# Side-chain preferences of a minibinder against HopPmaJ

A proline in a surface loop marked the binding site on the type III effector HopPmaJ, next to a nonpolar patch formed by the neighbouring helices. Variants of a 72-residue minibinder were compared at this site. Every structure and effect on binding described here came from computation rather than experiment.

Target sequence: MNIAEAVRIHLASLQGGHSSFDDTLALIDQHFEFQPTGFNNGPLRNDAGENNGSCRVFALGQYCNLNEADTLQLFAQHYQQVLGDPAGDSHGNIRQFISTGWSGIRFDGQPLRPRNETQS

Starting binder: SIDEEFDELYEAMLELIEEAESLGIPVENYRINAKQLARNFPKAGPKKKKFIKDMLEALYAELESEVEDVLS

The predicted pose of the binder on its target:
């Protein structure tokens, strides 16, 4: 199953309430090798090794050309926590991405490298 | 004003929720989340009001995409 189809199925499962953020991470690990990579999210700076969950999700979203709404869904229960506490300060990368979207995301390198699957 | 923009967006969101529900799309989480944003909006300072409106725009865009997928 290619990554685009896997992501579509996963997003549908998230919307039905049948998946979690751990499932997002598992999907990424199935298709990619992850390397901790620094990135900016608008004015927020994340050094390599910090916020690796956000690093993975934003990198997957860029790789698959996901819109901002679908990318937010990949955070699963963590995005829901932001929606339930809009005045709070938790999950700073999610909150910042809601405001600046893809225009604010810049990676220092390549966090995700596609795994070689059965292709000859 | 941002207050008027939020109110208009919230009313549009409620209408979109009704449309989505008529198409069989599960909407309860959208309804709960939209109401939560509306409860927090008047209490927020200017910076947080903008953030709460951005959140409602994100919810609206997601539900609009689901409606479009069903209709296509």
């Amino acid at each position: 199953m290619n990554i685009a189809e896997a992501v579509r199925i996963h997003l549908a499962s998230l919307q039905g309430g049948h998946s979690s953020f751990d499932d997002t991470l598992a999907l990424i690990d199935q298709h990619f090798e992850f390397q901790p990579t620094g990135f900016n999210n608008g004015p927020l700076r994340n050094d390599a090794g910090e916020n690796n969950g956000s690093c993975r999700v934003f990198a997957l979203g860029q790789y698959c050309n996901l819109n901002e709404a679908d990318t937010l869904q990949l955070f699963a229960q963590h995005y829901q926590q932001v929606l339930g506490d809009p005045a709070g300060d938790s999950h700073g990368n999610i909150r910042q991405f809601i405001s600046t979207g893809w225009s604010g995301i810049r990676f220092d390198g390549q966090p995700l490298r596609p795994r070689n699957e059965t292709q000859s | 004003s941002i207050d008027e923009e939020f109110d208009e967006l919230y009313e549009a969101m409620l209408e979109l929720i009704e449309e989505a529900e008529s198409l069989g799309i599960p909407v309860e989480n959208y309804r709960i989340n939209a109401k939560q944003l509306a409860r927090n909006f008047p209490k927020a300072g200017p910076k947080k009001k903008k953030f709460i409106k951005d959140m409602l725009e994100a919810l609206y865009a997601e539900l609009e995409s689901e409606v479009e997928d069903v209709l296509s």

At the start, binder helices 2 and 3 surrounded that proline, target P86, with L37, N40, F51, I52 and M55. Target V82, L83 and I98 made up the adjoining patch. Each round mutated the best design so far, called the reference, and was judged against it.

## 1. L59F

Under L59F, predicted binding to the target was worse. The helix 3 leucine had rested against target L83, whereas the phenylalanine variant could not be placed reliably. The rigid ring may have been too large for that space, and L59 stayed.

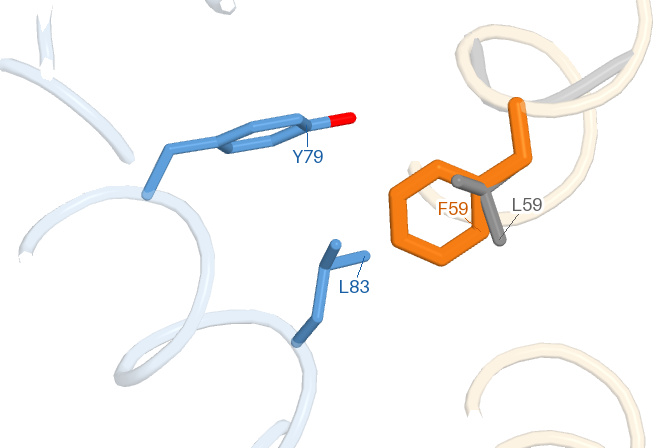
L59F overlaid on the reference pose, with the old side chain in gray, the new one in orange, and target Y79 and L83 in blue. Throughout, dashed lines are the polar contacts of just the one model drawn; the text follows the consensus of the predictions, so the two can differ.

## 2. N33F

The computed consequence of N33F was weakened binding. On helix 2, N33 had hydrogen-bonded to target Q80 and touched L83. Phenylalanine cannot form that bond, which may explain why no dependable complex emerged.

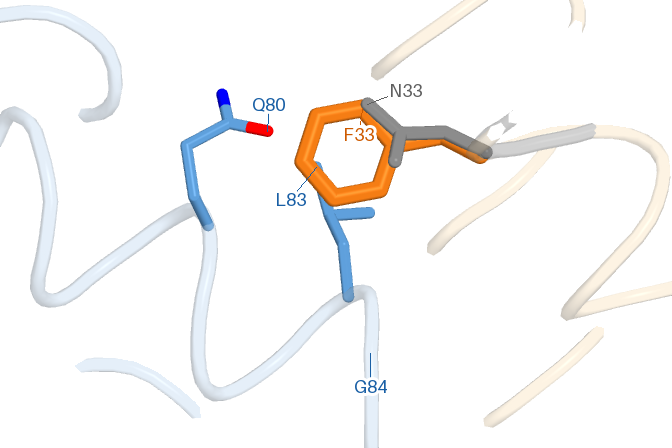
N33F on the reference pose, with target Q80, L83 and G84.

## 3. Q36I

Q36I was evaluated next and gave a looser predicted binder than the reference. The helix 2 glutamine had lain against target G84 and hydrogen-bonded to its backbone. Isoleucine has no polar group to offer that backbone, and the variant's position was uncertain.

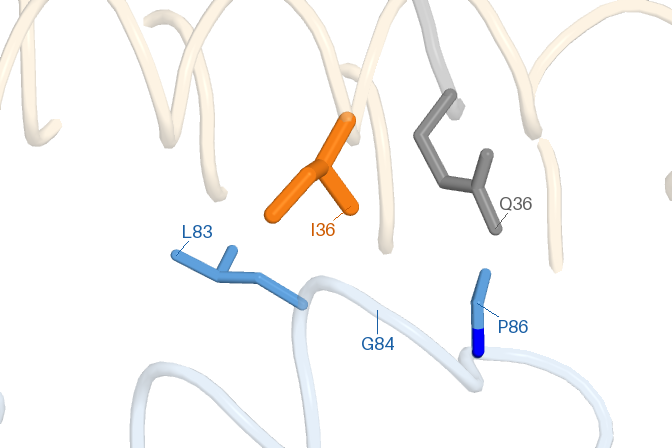
Q36I with target L83, G84 and P86.

## 4. E62K

The E62K variant showed reduced binding in the model. On helix 3, E62 had contacted target A69 and Q73. The charge reversal left no trustworthy pose, and those earlier contacts did not explain the loss.

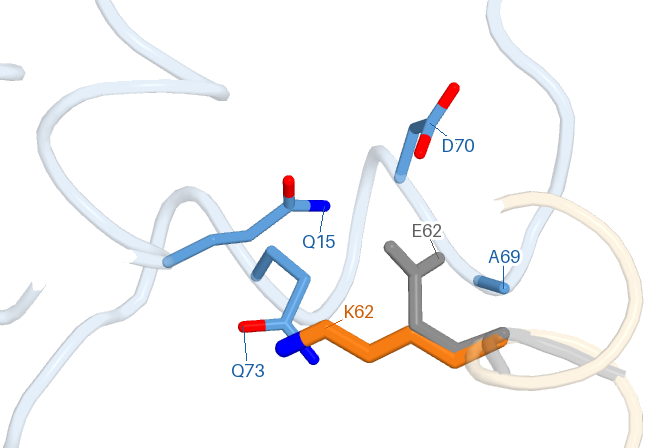
E62K on the reference pose, with target Q15, A69, D70 and Q73.

## 5. Q36Y

Against the target, Q36Y was predicted to perform worse than the reference. Like isoleucine, tyrosine gave no well-defined complex. Both results suggested that glutamine's slender, flexible amide was better suited to reaching the backbone of target G84. The starting design remained the reference.

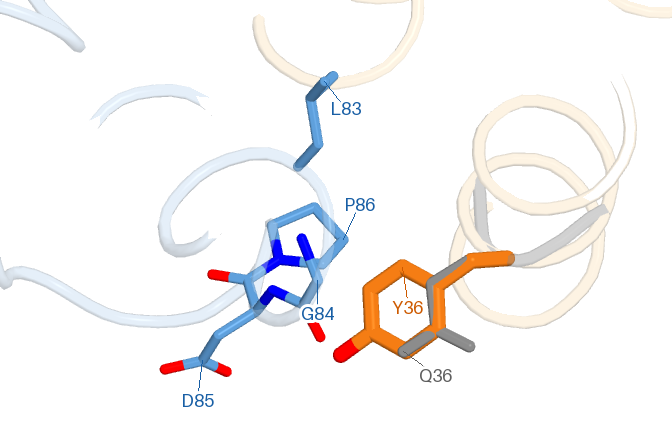
Q36Y on the reference pose, with target L83, G84, D85 and P86.

## 6. D54R

Under D54R, modelled binding was better. The helix 3 aspartate had hydrogen-bonded to target S99. Arginine bonded to the S99 backbone and also lay against I98 and S99, so its longer chain probably added packing while retaining a polar anchor. This variant became the reference.

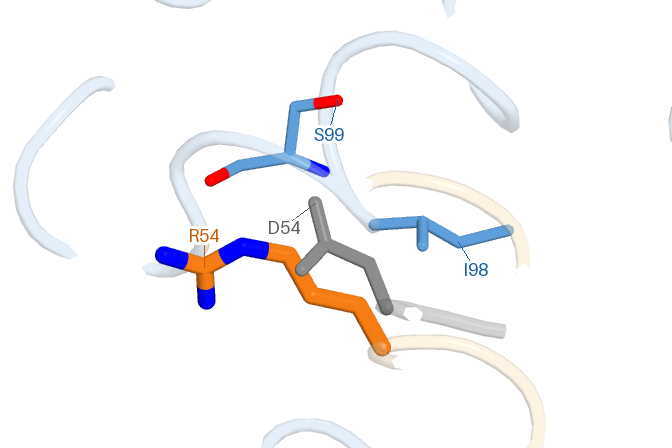
D54R with target I98 and S99.

## 7. R54W

The predicted consequence of R54W was greatly weakened binding. Arginine's contacts with target I98 and S99 gave way to an unresolved pose. Size alone therefore seemed insufficient without a flexible chain and polar tip, and R54 was kept.

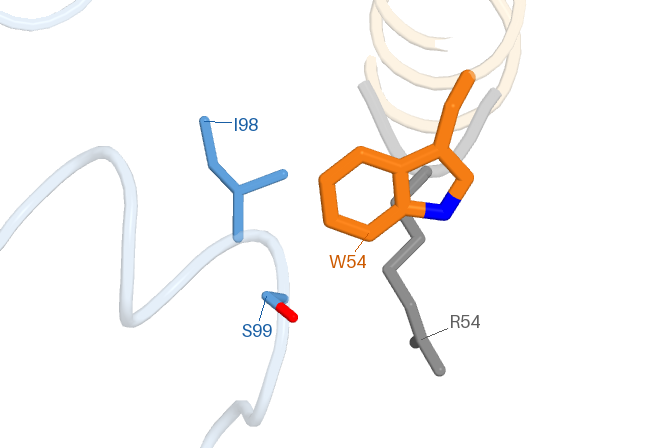
R54W with target I98 and S99.

## 8. F51K

Evaluation of F51K gave a far looser predicted binder than the reference. On helix 3, F51 had leaned on target R95 and I98, but the lysine variant found no convincing placement. A positive charge beside R95 and the nonpolar I98 was plausibly unfavorable.

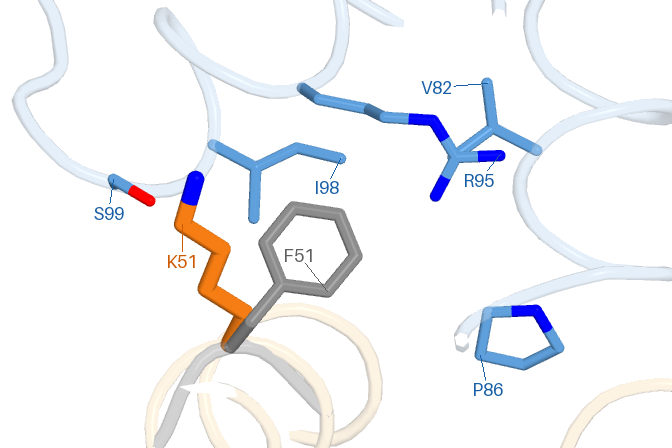
F51K on the reference pose, with target V82, P86, R95, I98 and S99.

## 9. F51V

The F51V variant showed essentially unchanged computed binding. Valine only grazed target I98 and S99, while binder K48 no longer sat near the like-charged target R95. Reduced repulsion may have offset reduced packing. The lysine result thus appeared to reflect charge more than loss of the ring. The reference retained F51.

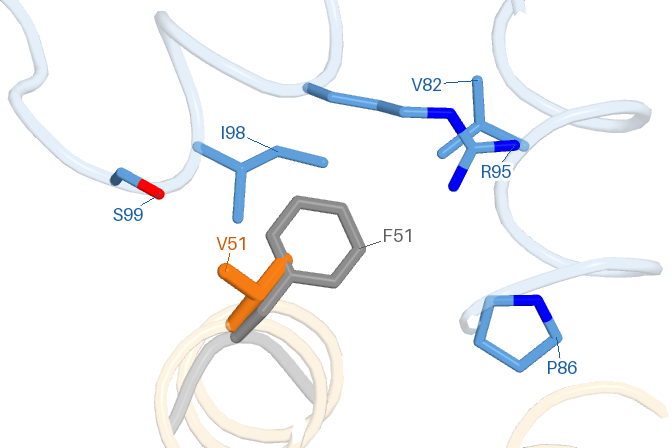
F51V with target V82, P86, R95, I98 and S99.

## 10. L37E

Against the target, L37E performed far worse than the reference in the model. The helix 2 leucine had covered part of target P86, and no reliable arrangement was found with glutamate. Burying a carboxylate against the nonpolar proline ring was probably costly.

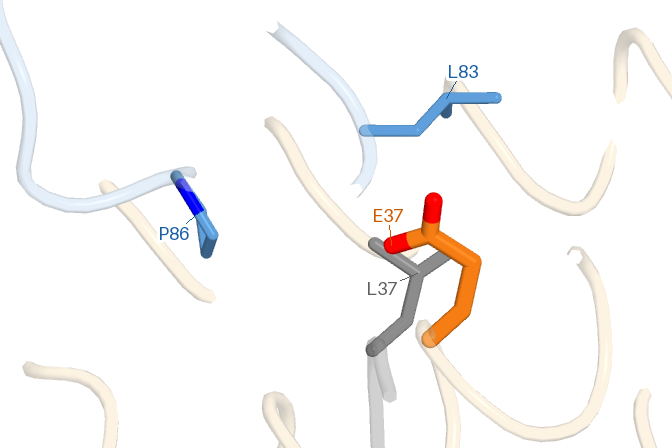
L37E with target L83 and P86.

## 11. M55W

Under M55W, predicted binding was far worse. From helix 3, M55 had nestled among target V82, L83, P86 and I98. The tryptophan variant lacked a credible pose, suggesting that a rigid indole could not fit where the flexible methionine had.

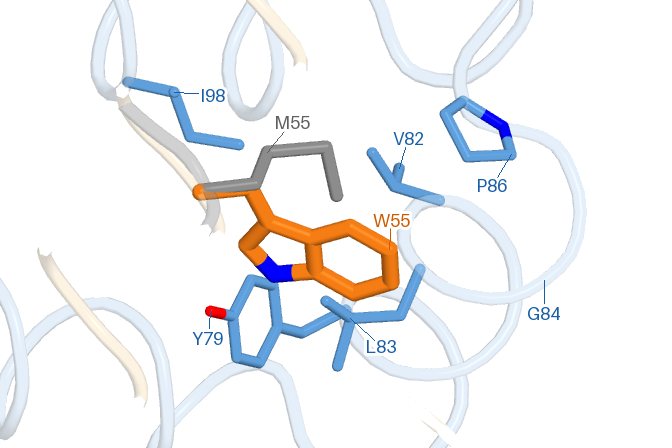
M55W on the reference pose, with target Y79, V82, L83, G84, P86 and I98.

## 12. N33R, F51V and R54E

The joint consequence of N33R, F51V and R54E was greatly weakened binding in the prediction. N33 had engaged target Q80 and L83, F51 had met R95 and I98, and R54 had held I98 and S99. The new complex was too uncertain to assign contacts. F51V had been neutral alone, which pointed toward the other mutations without separating them. The reference still carried only D54R.

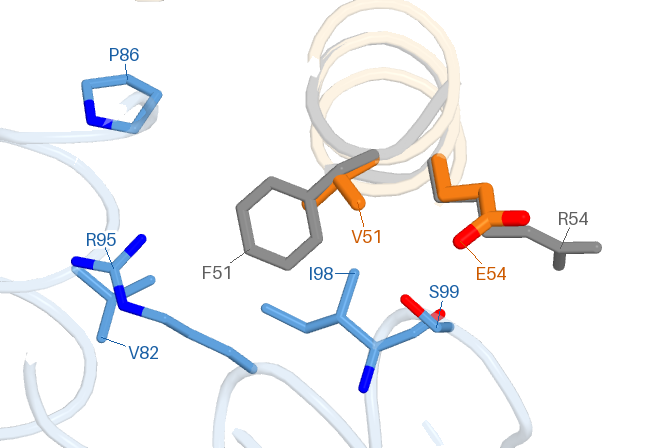
F51V and R54E on the reference pose, with target V82, P86, R95, I98 and S99.

## 13. E62Q

When E62Q was evaluated, the result was a tighter predicted binder than the reference. In that reference, E62 had hydrogen-bonded to target Q15 and touched Q73, but lay near the negative D70. Glutamine avoided that repulsion and both packed against and hydrogen-bonded to Q73. Since lysine had fared worse, a neutral amide seemed preferable to either charge. E62Q was carried forward.

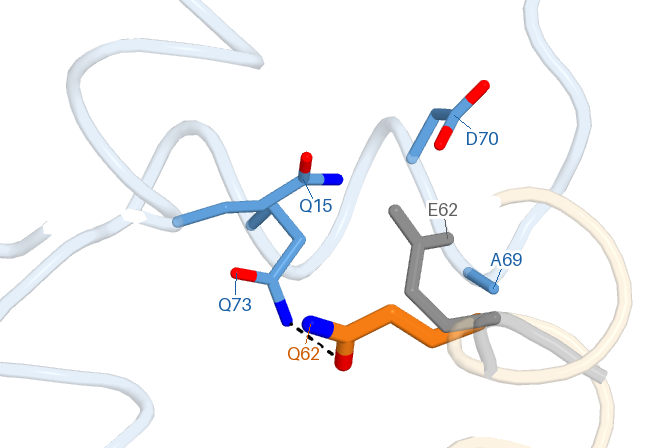
E62Q with target Q15, A69, D70 and Q73.

## 14. A58L

The A58L variant showed greatly improved computed binding. The helix 3 alanine had scarcely reached target A69, L72 and Y79, whereas leucine packed against A69 and I98, probably filling an underused nonpolar space. Elsewhere, binder Q36 gained packing against target G84, and binder R54 lost its hydrogen bond and packing with target S99. A58L joined the reference.

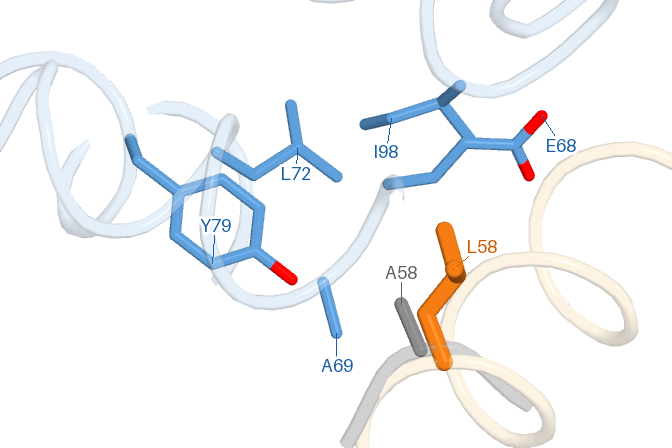
A58L with target E68, A69, L72, Y79 and I98.

## 15. N29Q, L37I and R39E

Against the target, the variant combining N29Q, L37I and R39E was predicted to perform better than the reference. All three lay on helix 2. Q29 brushed target Q80, where N29 had made no lasting contact. I37 only skimmed target L83 and P86, replacing leucine's firmer contact with P86, and position 39 had no steady partner before or after. These contacts did not explain the gain, and no mutation was isolated. All three were retained.

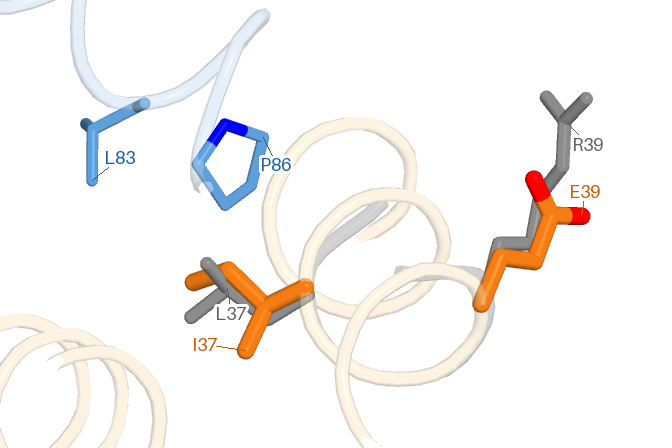
L37I and R39E with target L83 and P86.

## 16. Q36F, L58E and Q62L

Under Q36F, L58E and Q62L together, modelled binding was far worse. F36 still touched target G84 and P86 but lost the backbone hydrogen bond. L58 had by now been resting on target E68, L72 and I98; E58 kept L72 and bonded to the A69 backbone, but brought its negative charge near E68. L62 contacted target A69 and Q73 without glutamine's hydrogen bond. Any of these changes could have contributed, and none was kept.

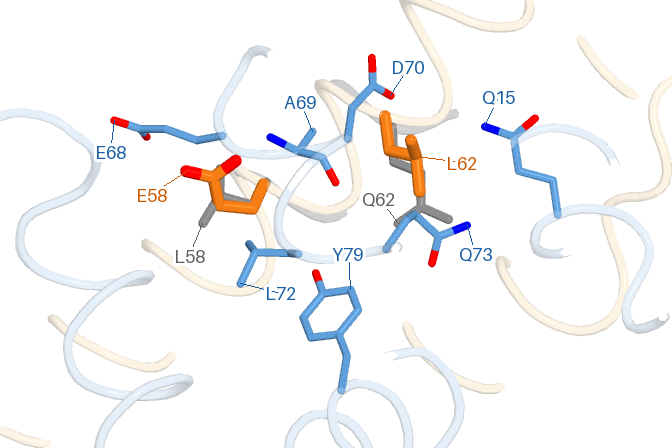
L58E and Q62L with target Q15, E68, A69, D70, L72, Q73 and Y79.

## The resulting design and the target's preferences

The best design was that of round 15, carrying N29Q, L37I, R39E, D54R, A58L and E62Q. Its predicted binding was far better than that of the start, and its interface was modelled with confidence.

Final binder: SIDEEFDELYEAMLELIEEAESLGIPVEQYRINAKQIAENFPKAGPKKKKFIKRMLELLYAQLESEVEDVLS

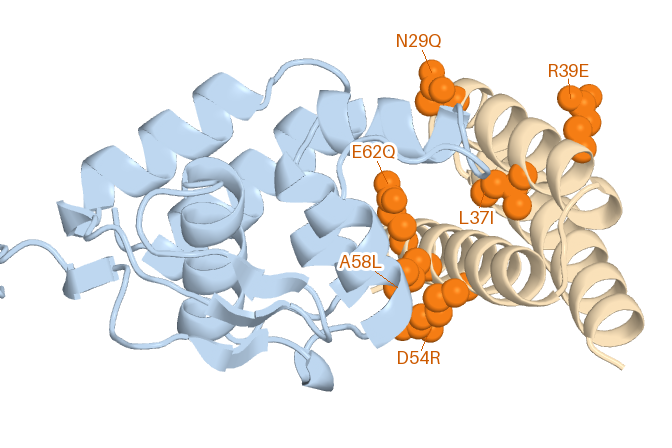
The final complex, with the target in pale blue, the binder in pale orange, and side chains differing from the start as orange spheres.

The predictions favored a nonpolar centre: flexible M55 among target V82, L83, P86 and I98, leucine at 58 against target L72 and I98, and leucine or isoleucine at 37 near target P86, which binder N40 and I52 also contacted. Position 51 accepted phenylalanine or valine.

Around that centre, they favored polar side chains. Binder N33, Q36 and Q62 hydrogen-bonded to target Q80, the G84 backbone and Q73, respectively. In the final model, binder R54 reached the target's I98 backbone and formed a salt bridge with E68, while the unvaried binder K48 paired with target D89.

The predictions disfavored larger aromatic rings at binder positions 54, 55 and 59, charges near the nonpolar centre such as E37 or K51, lysine at 62, and hydrophobic or aromatic replacements for the amides at 33 and 36.